The target was the ferrous iron transporter FeoA-like domain-containing protein from Eubacteriales.

Target sequence: MTHIVQLTELKRGEKAVITELISFKEMRRRLQDMGMIEGTTVECVGKSPLGDPCAFLIRGAVIALRKEDAGSVMVECSD

Starting antibody Fv, numbered sequentially along each chain: VH: QVQLVQSGAEVKKPGSSVKVSCKASGGTFSLSTFHWVRQAPGQGLEWIGRIIILSNIINYNQKFKGRATITADKSTSTAYMELSSLRSEDTAVYYCARTRQSYEEVSEYWGQGTLVTVSS VL: QIQLTQSPSSLSASVGDRVTITCSASSSVQLMYWYQQKPGKAPKAWIYYASNLASGVPSRFSGSGSGTDYTLTISSLQPEDFATYYCQQRKSYPHTFGGGTKVEIK

Predicted structure:
Amino acid sequence: MTHIVQLTELKRGEKAVITELISFKEMRRRLQDMGMIEGTTVECVGKSPLGDPCAFLIRGAVIALRKEDAGSVMVECSD
Amino acid sequence: QVQLVQSGAEVKKPGSSVKVSCKASGGTFSLSTFHWVRQAPGQGLEWIGRIIILSNIINYNQKFKGRATITADKSTSTAYMELSSLRSEDTAVYYCARTRQSYEEVSEYWGQGTLVTVSS
Amino acid sequence: QIQLTQSPSSLSASVGDRVTITCSASSSVQLMYWYQQKPGKAPKAWIYYASNLASGVPSRFSGSGSGTDYTLTISSLQPEDFATYYCQQRKSYPHTFGGGTKVEIK
């Protein structure tokens, strides 16, 4: 069973596929340049002690994103 | 310039199948998501399903699971939706809609629609 | 599945009037989408993510809302705004649409 959540809701070790970016302008461009495009697989690889920022593996690179940025990325994951 | 051209109208008998095509031009086909939506005469919009081309992930409205098949052909930049075991209540205009990533805005483009008439 | 109830189902208003269309979801959705459809034409994406206007949409249109309750507002109705407006949720499968609101110009 699949469901759509914000990227911030992934737990460590969970993988998902990006379905939408709900950001605009500069933030959208920045996310897309980092590989955040529809159909790309992303994995939550860790969270900082305070839960923000979080680290994500995307297209072979580990990228840290703050909740503001990650919250604009919608993903589809399986139970 | 993004453009979606759908196949022409079809008249079908109950129990048969129809396959509607949606040929896309402009942009990068593999970076698109295609949705299929239908509209019966005088009625609202009903989502059938979608395909994320890059990952080949396909999701269906459960109402059509088992009857609807969504596919794509990257070599011809064409998305397809096939509906089997047709009934009179399947008479509708069938639309494809393409979403694309862009740096500045969300883009969603719709085909012109394909009328499928199911009559005995 | 999430049901979307649009209100009113139809309305008639004069040029210059303020028009508000509502869309209520049976459970919380993240963001609402809005479409405009004119007779005989395919729908057009109108508002993304509750409040963001699609390219080319006049600034007299606005959207708002969160959770279960969303609105589309036309601040000063124009003759070209005659159309049916649909809301859509994409929180869960199937991606349901509201029943539509037909806007007629007096």
């Amino acid at each position: 069973m699949t469901h759509i959540v914000q990227l911030t809701e992934l737990k460590r070790g969970e993988k998902a596929v990006i379905t939408e970016l709900i950001s605009f302008k500069e933030m959208r461009r920045r996310l897309q340049d980092m590989g955040m495009i529809e159909g790309t697989t992303v994995e939550c690889v860790g969270k900082s002690p305070l839960g923000d920022p979080c680290a994500f593996l995307i297209r072979g690179a580990v990228i840290a994103l703050r909740k503001e940025d990650a919250g604009s990325v919608m993903v589809e994951c399986s139970d | 310039q993004v453009q979606l051209v759908q196949s022409g109208a079809e008249v079908k008998k109950p129990g048969s199948s129809v396959k509607v095509s949606c040929k896309a031009s402009g942009g990068t086909f593999s970076l698109s998501t295609f949705h299929w939506v239908r509209q019966a005469p005088g009625q609202g919009l009903e989502w059938i399903g979608r395909i994320i081309i890059l990952s080949n992930i396909i999701n269906y409205n459960q109402k059509f699971k088992g009857r609807a098949t969504i596919t794509a052909d990257k070599s011809t930049s064409t998305a397809y939706m096939e509906l089997s075991s047709l009934r009179s209540e399947d008479t509708a205009v069938y639309y494809c809609a393409r979403t694309r990533q862009s740096y500045e805005e969300v883009s969603e483009y719709w085909g012109q629609g394909t009328l499928v008439t199911v009559s005995s | 599945q999430i049901q979307l109830t649009q209100s009113p189902s139809s309305l008639s208003a004069s040029v210059g009037d303020r028009v508000t269309i509502t869309c209520s979801a049976s459970s919380s959705v993240q963001l609402m989408y809005w479409y405009q459809q004119k007779p005989g034409k395919a729908p057009k994406a109108w508002i993304y993510y509750a409040s963001n206007l699609a390219s080319g949409v006049p600034s007299r249109f606005s959207g708002s809302g969160s959770g279960t309750d969303y609105t589309l507002t036309i601040s000063s109705l124009q003759p070209e705004d005659f159309a049916t407006y649909y809301c859509q949720q994409r929180k869960s499968y199937p991606h349901t649409f509201g029943g539509g609101t037909k806007v007629e110009i007096k």

All structures and binding effects described here were computational predictions, not measurements.

## Candidate 1: heavy S102->I

Heavy S102, in CDR-H3, formed backbone hydrogen bonds with target R28 and Q32. The predicted effect of isoleucine on affinity was negligible, and the starting design remained the running best. I102 only grazed those residues, while new packing between light Y49 and target E20 may have compensated.

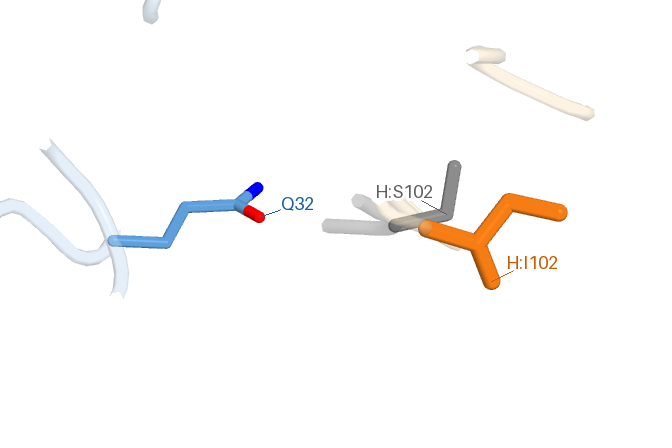
Heavy S102->I beside target Q32, with the old side chain gray, the new one orange and the target blue. Dashes in these pictures mark polar contacts in a single prediction; the discussion ignores those that don't recur across predictions.

## Candidate 2: light L31->I

Light L31, in CDR-L1, rested against target I22. Isoleucine raised predicted affinity and was carried forward. I31 lay against target E20 and M74 instead, while light Y49 gained packing with target E20 and L21, and light K91 with target M74. Branching nearer the backbone probably fitted this surface better.

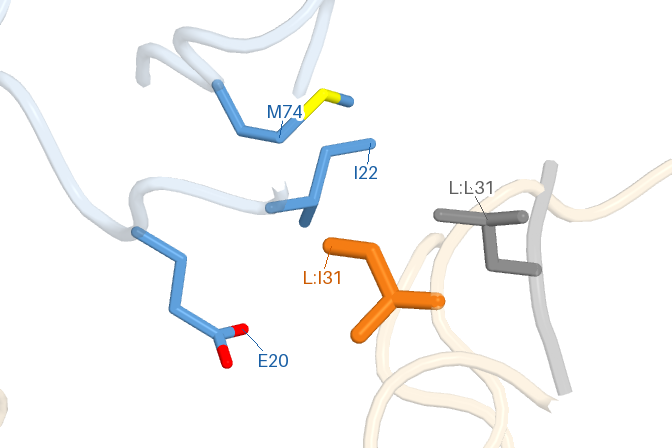
Light L31->I with target E20, I22 and M74.

## Candidate 3: light Y49->K

Light Y49, in CDR-L2, covered target E20, L21, I22 and F24, hydrogen bonding to E20 and the L21 backbone. The effect of lysine on predicted binding was strongly negative. No reliable binding geometry emerged, suggesting that a flexible cation could not replace the ring and its hydroxyl.

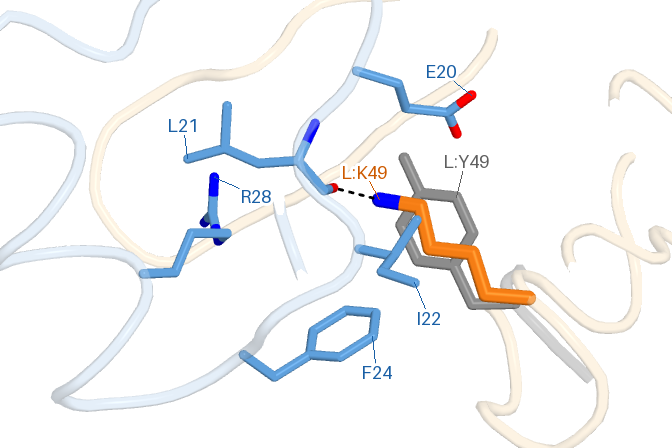
Light Y49->K with target E20, L21, I22 and F24.

## Candidate 4: light N52->F

Light N52, in CDR-L2, lay against target F24. Where phenylalanine was introduced, computed affinity fell. F52 still met F24, but packing was lost between heavy Q101 and target E20, heavy Y103 and target D33, and light Y49 and target L21. The larger ring may have shifted the interface.

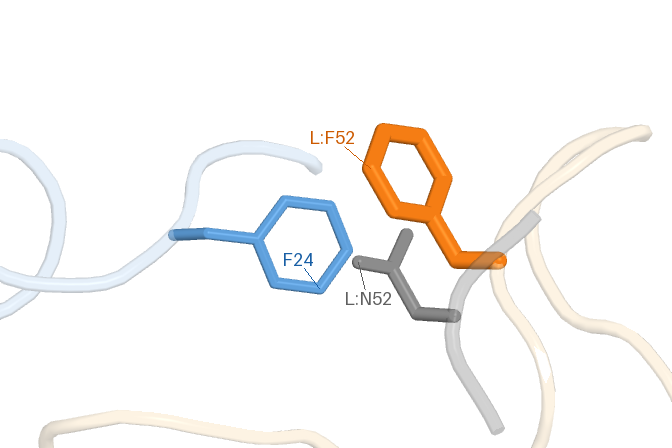
Light N52->F beside target F24.

## Candidate 5: heavy E105->K

Heavy E105, in CDR-H3, only brushed target F24 and R28. With lysine, affinity was expected to stay about level, and the running best was retained. K105 grazed R28, and heavy Y103 gained a backbone hydrogen bond to it. Heavy Q101 traded its target E20 packing and L21 hydrogen bond for contact with E38. Position 105 was probably too peripheral for charge to matter much.

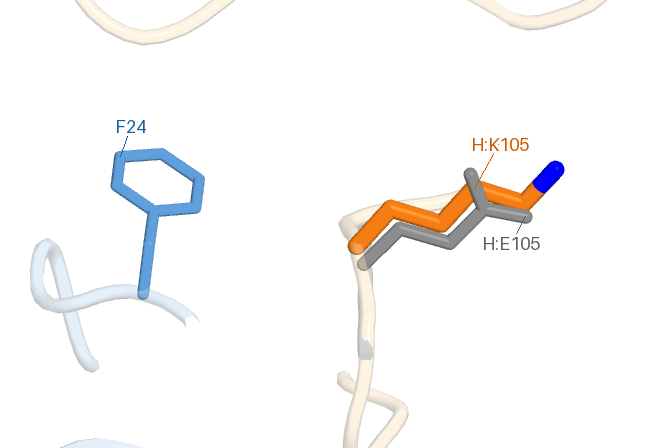
Heavy E105->K near target F24.

## Candidate 6: heavy Y103->P

Heavy Y103, in CDR-H3, lay across target R29, Q32 and D33, with a hydrogen bond to D33 and a backbone one to Q32. Proline appeared to enhance modelled affinity and joined light I31 in the running best. P103 touched only R29, and heavy I52 gained contact with target T19. Heavy S102 and Q101 lost hydrogen bonds to target Q32 and R28, respectively, and light I31 left target E20. These contacts did not explain the gain, although proline may have stiffened the loop favorably.

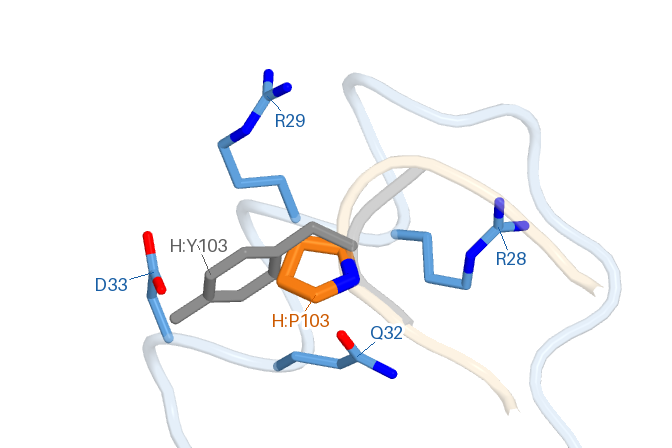
Heavy Y103->P with target R28, R29, Q32 and D33.

## Candidate 7: heavy L31->E

Heavy L31, in CDR-H1, made glancing contact with target I37 and E38. The predicted effect of glutamate on affinity was detrimental. E31 held no consistent contact, and heavy I52 parted from target T19. Repulsion from target E38 was a plausible cause.

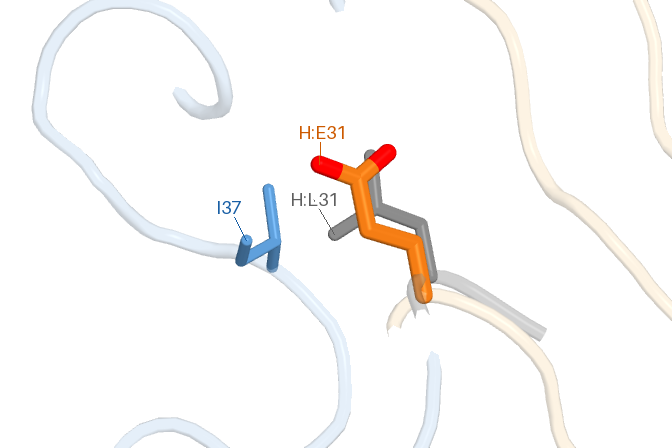
Heavy L31->E near target I37.

## Candidate 8: heavy Q101->Y

Heavy Q101, in CDR-H3, sat against target E20 and L21, hydrogen bonded to the L21 main chain and made a backbone hydrogen bond with Q32. Tyrosine lowered predicted affinity. Y101 met target E38 instead, and light I31 regained target E20. However, heavy T33 and light Y33 lost their hydrogen bonds to target E38 and E20, and heavy I52 left target T19. Replacing the amide probably disturbed a wider polar network.

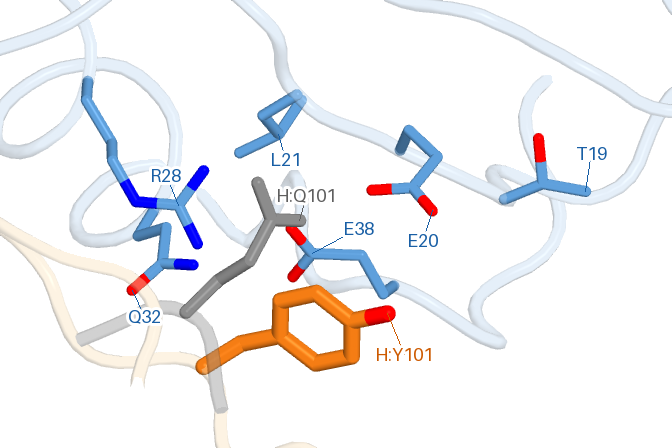
Heavy Q101->Y with target E20, L21, Q32 and E38.

## Candidate 9: heavy S55->R

Heavy S55, in CDR-H2, sat against target G39. The effect of arginine on computed binding was sharply negative. R55 kept that contact and hydrogen bonded to target T41, while heavy N59 bonded to target T2 and light Y49 met target F24. These gains left the decline unexplained, though a charge so near the target surface may have been costly to desolvate.

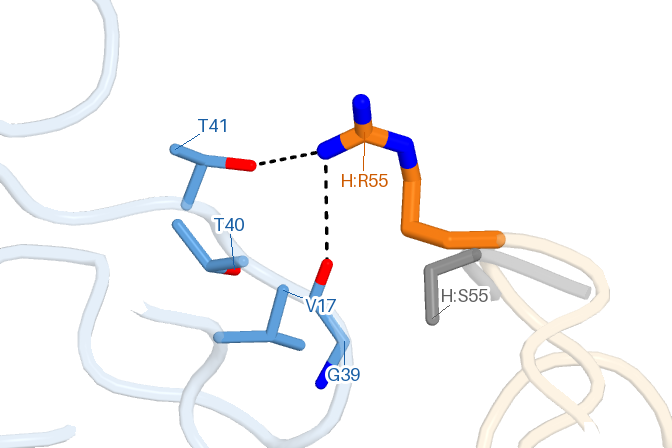
Heavy S55->R with target V17, G39, T40 and T41.

## Candidate 10: heavy S55->D

The same serine, adjoining target G39, was next changed to aspartate. Where this mutation was made, predicted affinity dropped steeply. The complex could not be modelled with confidence. Since both charges fared poorly, the site probably suited a small, neutral residue.

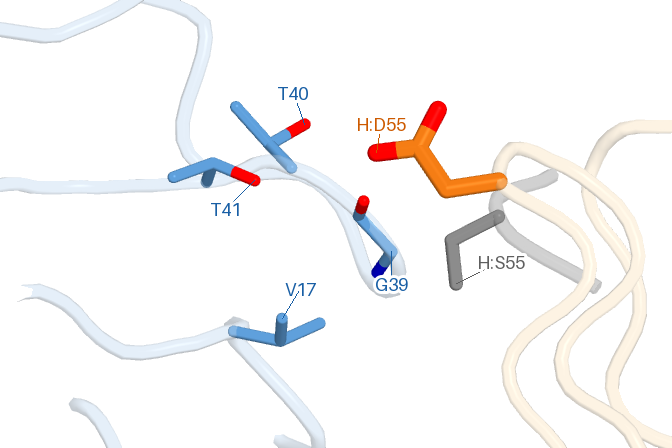
Heavy S55->D with target V17, G39, T40 and T41.

## Candidate 11: heavy Q101->W

Tryptophan replaced the heavy-chain glutamine that engaged target E20, L21 and Q32. With this mutation, affinity was expected to decrease greatly. No dependable arrangement of the complex was found, perhaps because the bulky indole could neither fit nor reproduce the amide's hydrogen bonding.

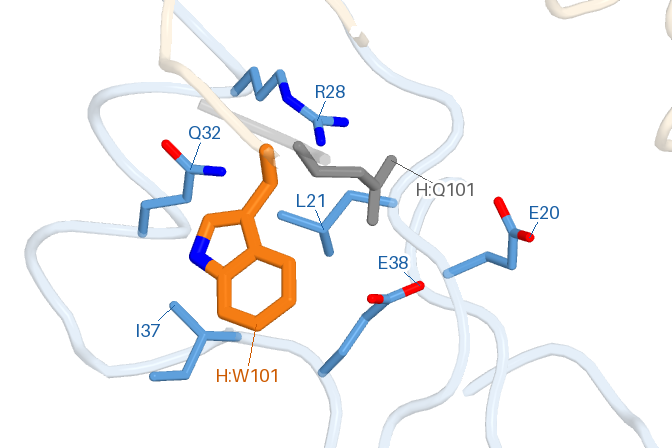
Heavy Q101->W with target E20, L21, Q32 and E38.

## Candidate 12: light Y49->R

In the running best, light Y49 covered target E20, L21 and I22 and retained both its hydrogen bonds. Arginine appeared to diminish modelled affinity severely. As with lysine, the binder's placement was uncertain, implying that a positive charge near target E20 was no substitute for tyrosine.

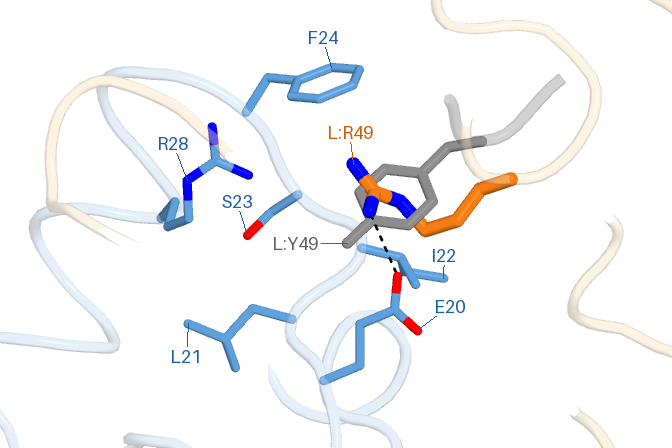
Light Y49->R with target E20, L21, I22 and F24.

## Candidate 13: heavy Q101->V

Heavy Q101, the partner of target E20, L21 and Q32, was shortened to valine. The predicted effect on affinity was highly detrimental. No trustworthy bound structure resulted. Because small and large replacements both lost ground, glutamine's reach and polar tip probably mattered more than size alone.

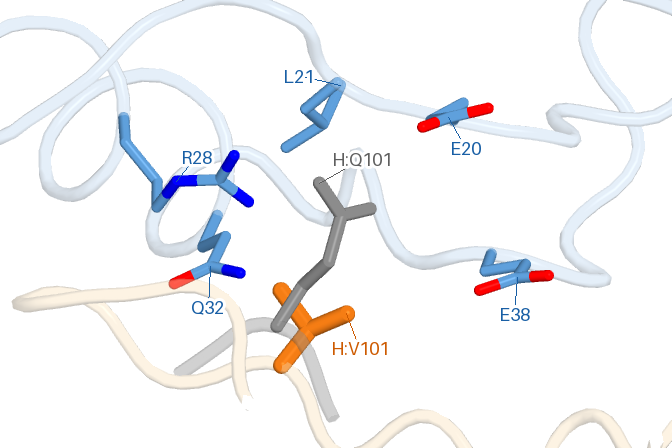
Heavy Q101->V with target E20, L21, Q32 and E38.

## Candidate 14: heavy T33->H

Heavy T33, in CDR-H1, hydrogen bonded to target E38. Histidine greatly lowered computed affinity. H33 pressed against target T19 and E38 without that bond. Heavy Q101 gained contact with target E38 but lost its backbone bond with Q32, and light I31 regained target E20. The added packing apparently could not repay the lost hydrogen bonding.

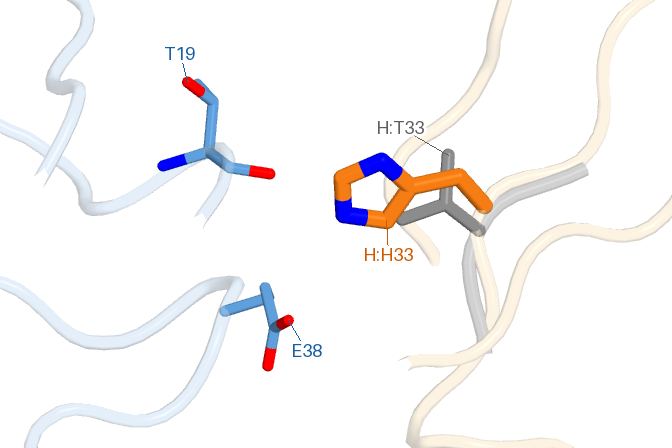
Heavy T33->H with target T19 and E38.

## Candidate 15: heavy I57->L

Heavy I57, in CDR-H2, rested on target V17. The effect of leucine on predicted binding was positive, and this candidate became the running best. L57 reached both V17 and E76 on the target's strands. Heavy E104 gained a salt bridge with target K25, while light I31 and K91 gained packing with target E20 and I4, respectively. Leucine's shape may have let both chains settle more closely.

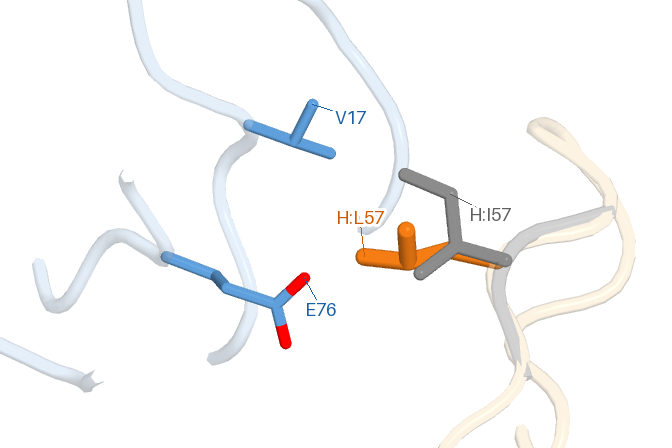
Heavy I57->L with target V17 and E76.

## Candidate 16: heavy T33->H

Histidine was tested again, now alongside heavy L57, in place of the threonine bonded to target E38. Where this mutation was made, predicted affinity declined. H33 touched target T19 and E38 and hydrogen bonded to the T19 backbone, but heavy L54 left target I37 and heavy E104 lost its bridge to target K25. The missing E38 bond, common to both backgrounds, was the likeliest cause.

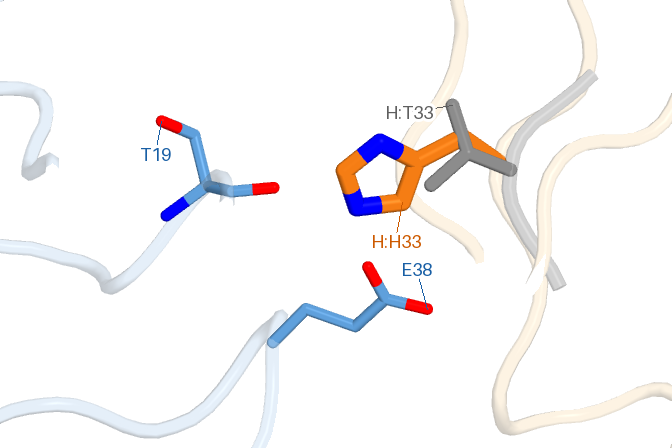
Heavy T33->H beside target T19 and E38.

## The resulting design

The best design overall was candidate 15, combining light L31->I with heavy I57->L/Y103->P. It was predicted to bind far better than the starting design, and its interface was modelled with moderate confidence.

Final sequence: VH: QVQLVQSGAEVKKPGSSVKVSCKASGGTFSLSTFHWVRQAPGQGLEWIGRIIILSNLINYNQKFKGRATITADKSTSTAYMELSSLRSEDTAVYYCARTRQSPEEVSEYWGQGTLVTVSS VL: QIQLTQSPSSLSASVGDRVTITCSASSSVQIMYWYQQKPGKAPKAWIYYASNLASGVPSRFSGSGSGTDYTLTISSLQPEDFATYYCQQRKSYPHTFGGGTKVEIK

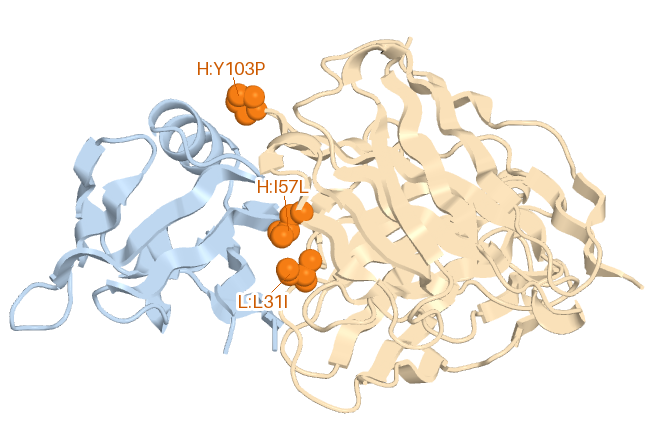
The final complex, with the target pale blue, the binder pale orange and the side chains that differ from the start as orange spheres.

The predictions favored neutral hydrogen-bonding side chains around target E20, L21 and E38: tyrosine at light 49, glutamine at heavy 101 and threonine at heavy 33. Every replacement tested at these positions fared worse. Around them, shape appeared important, with isoleucine preferred at light 31 against target E20 and M74, leucine at heavy 57 against target V17 and E76, proline at heavy 103 beside target R29, and a small serine at heavy 55 against target G39.

Other modelled polar contacts were not tested by mutation. These included light Y33 with target E20, heavy N59 and light Y93 with target E76, and the acidic heavy E104 with target K25 and R29. Heavy 102 and 105 each tolerated the one substitution tried.

The predictions disfavored a positive charge at light 49, either charge at heavy 55, glutamate at heavy 31, valine at heavy 101, and the aromatic rings tried at heavy 33, heavy 101 and light 52. They favored keeping the central hydrogen bonds and refining the nonpolar fit around them over simply adding contacts.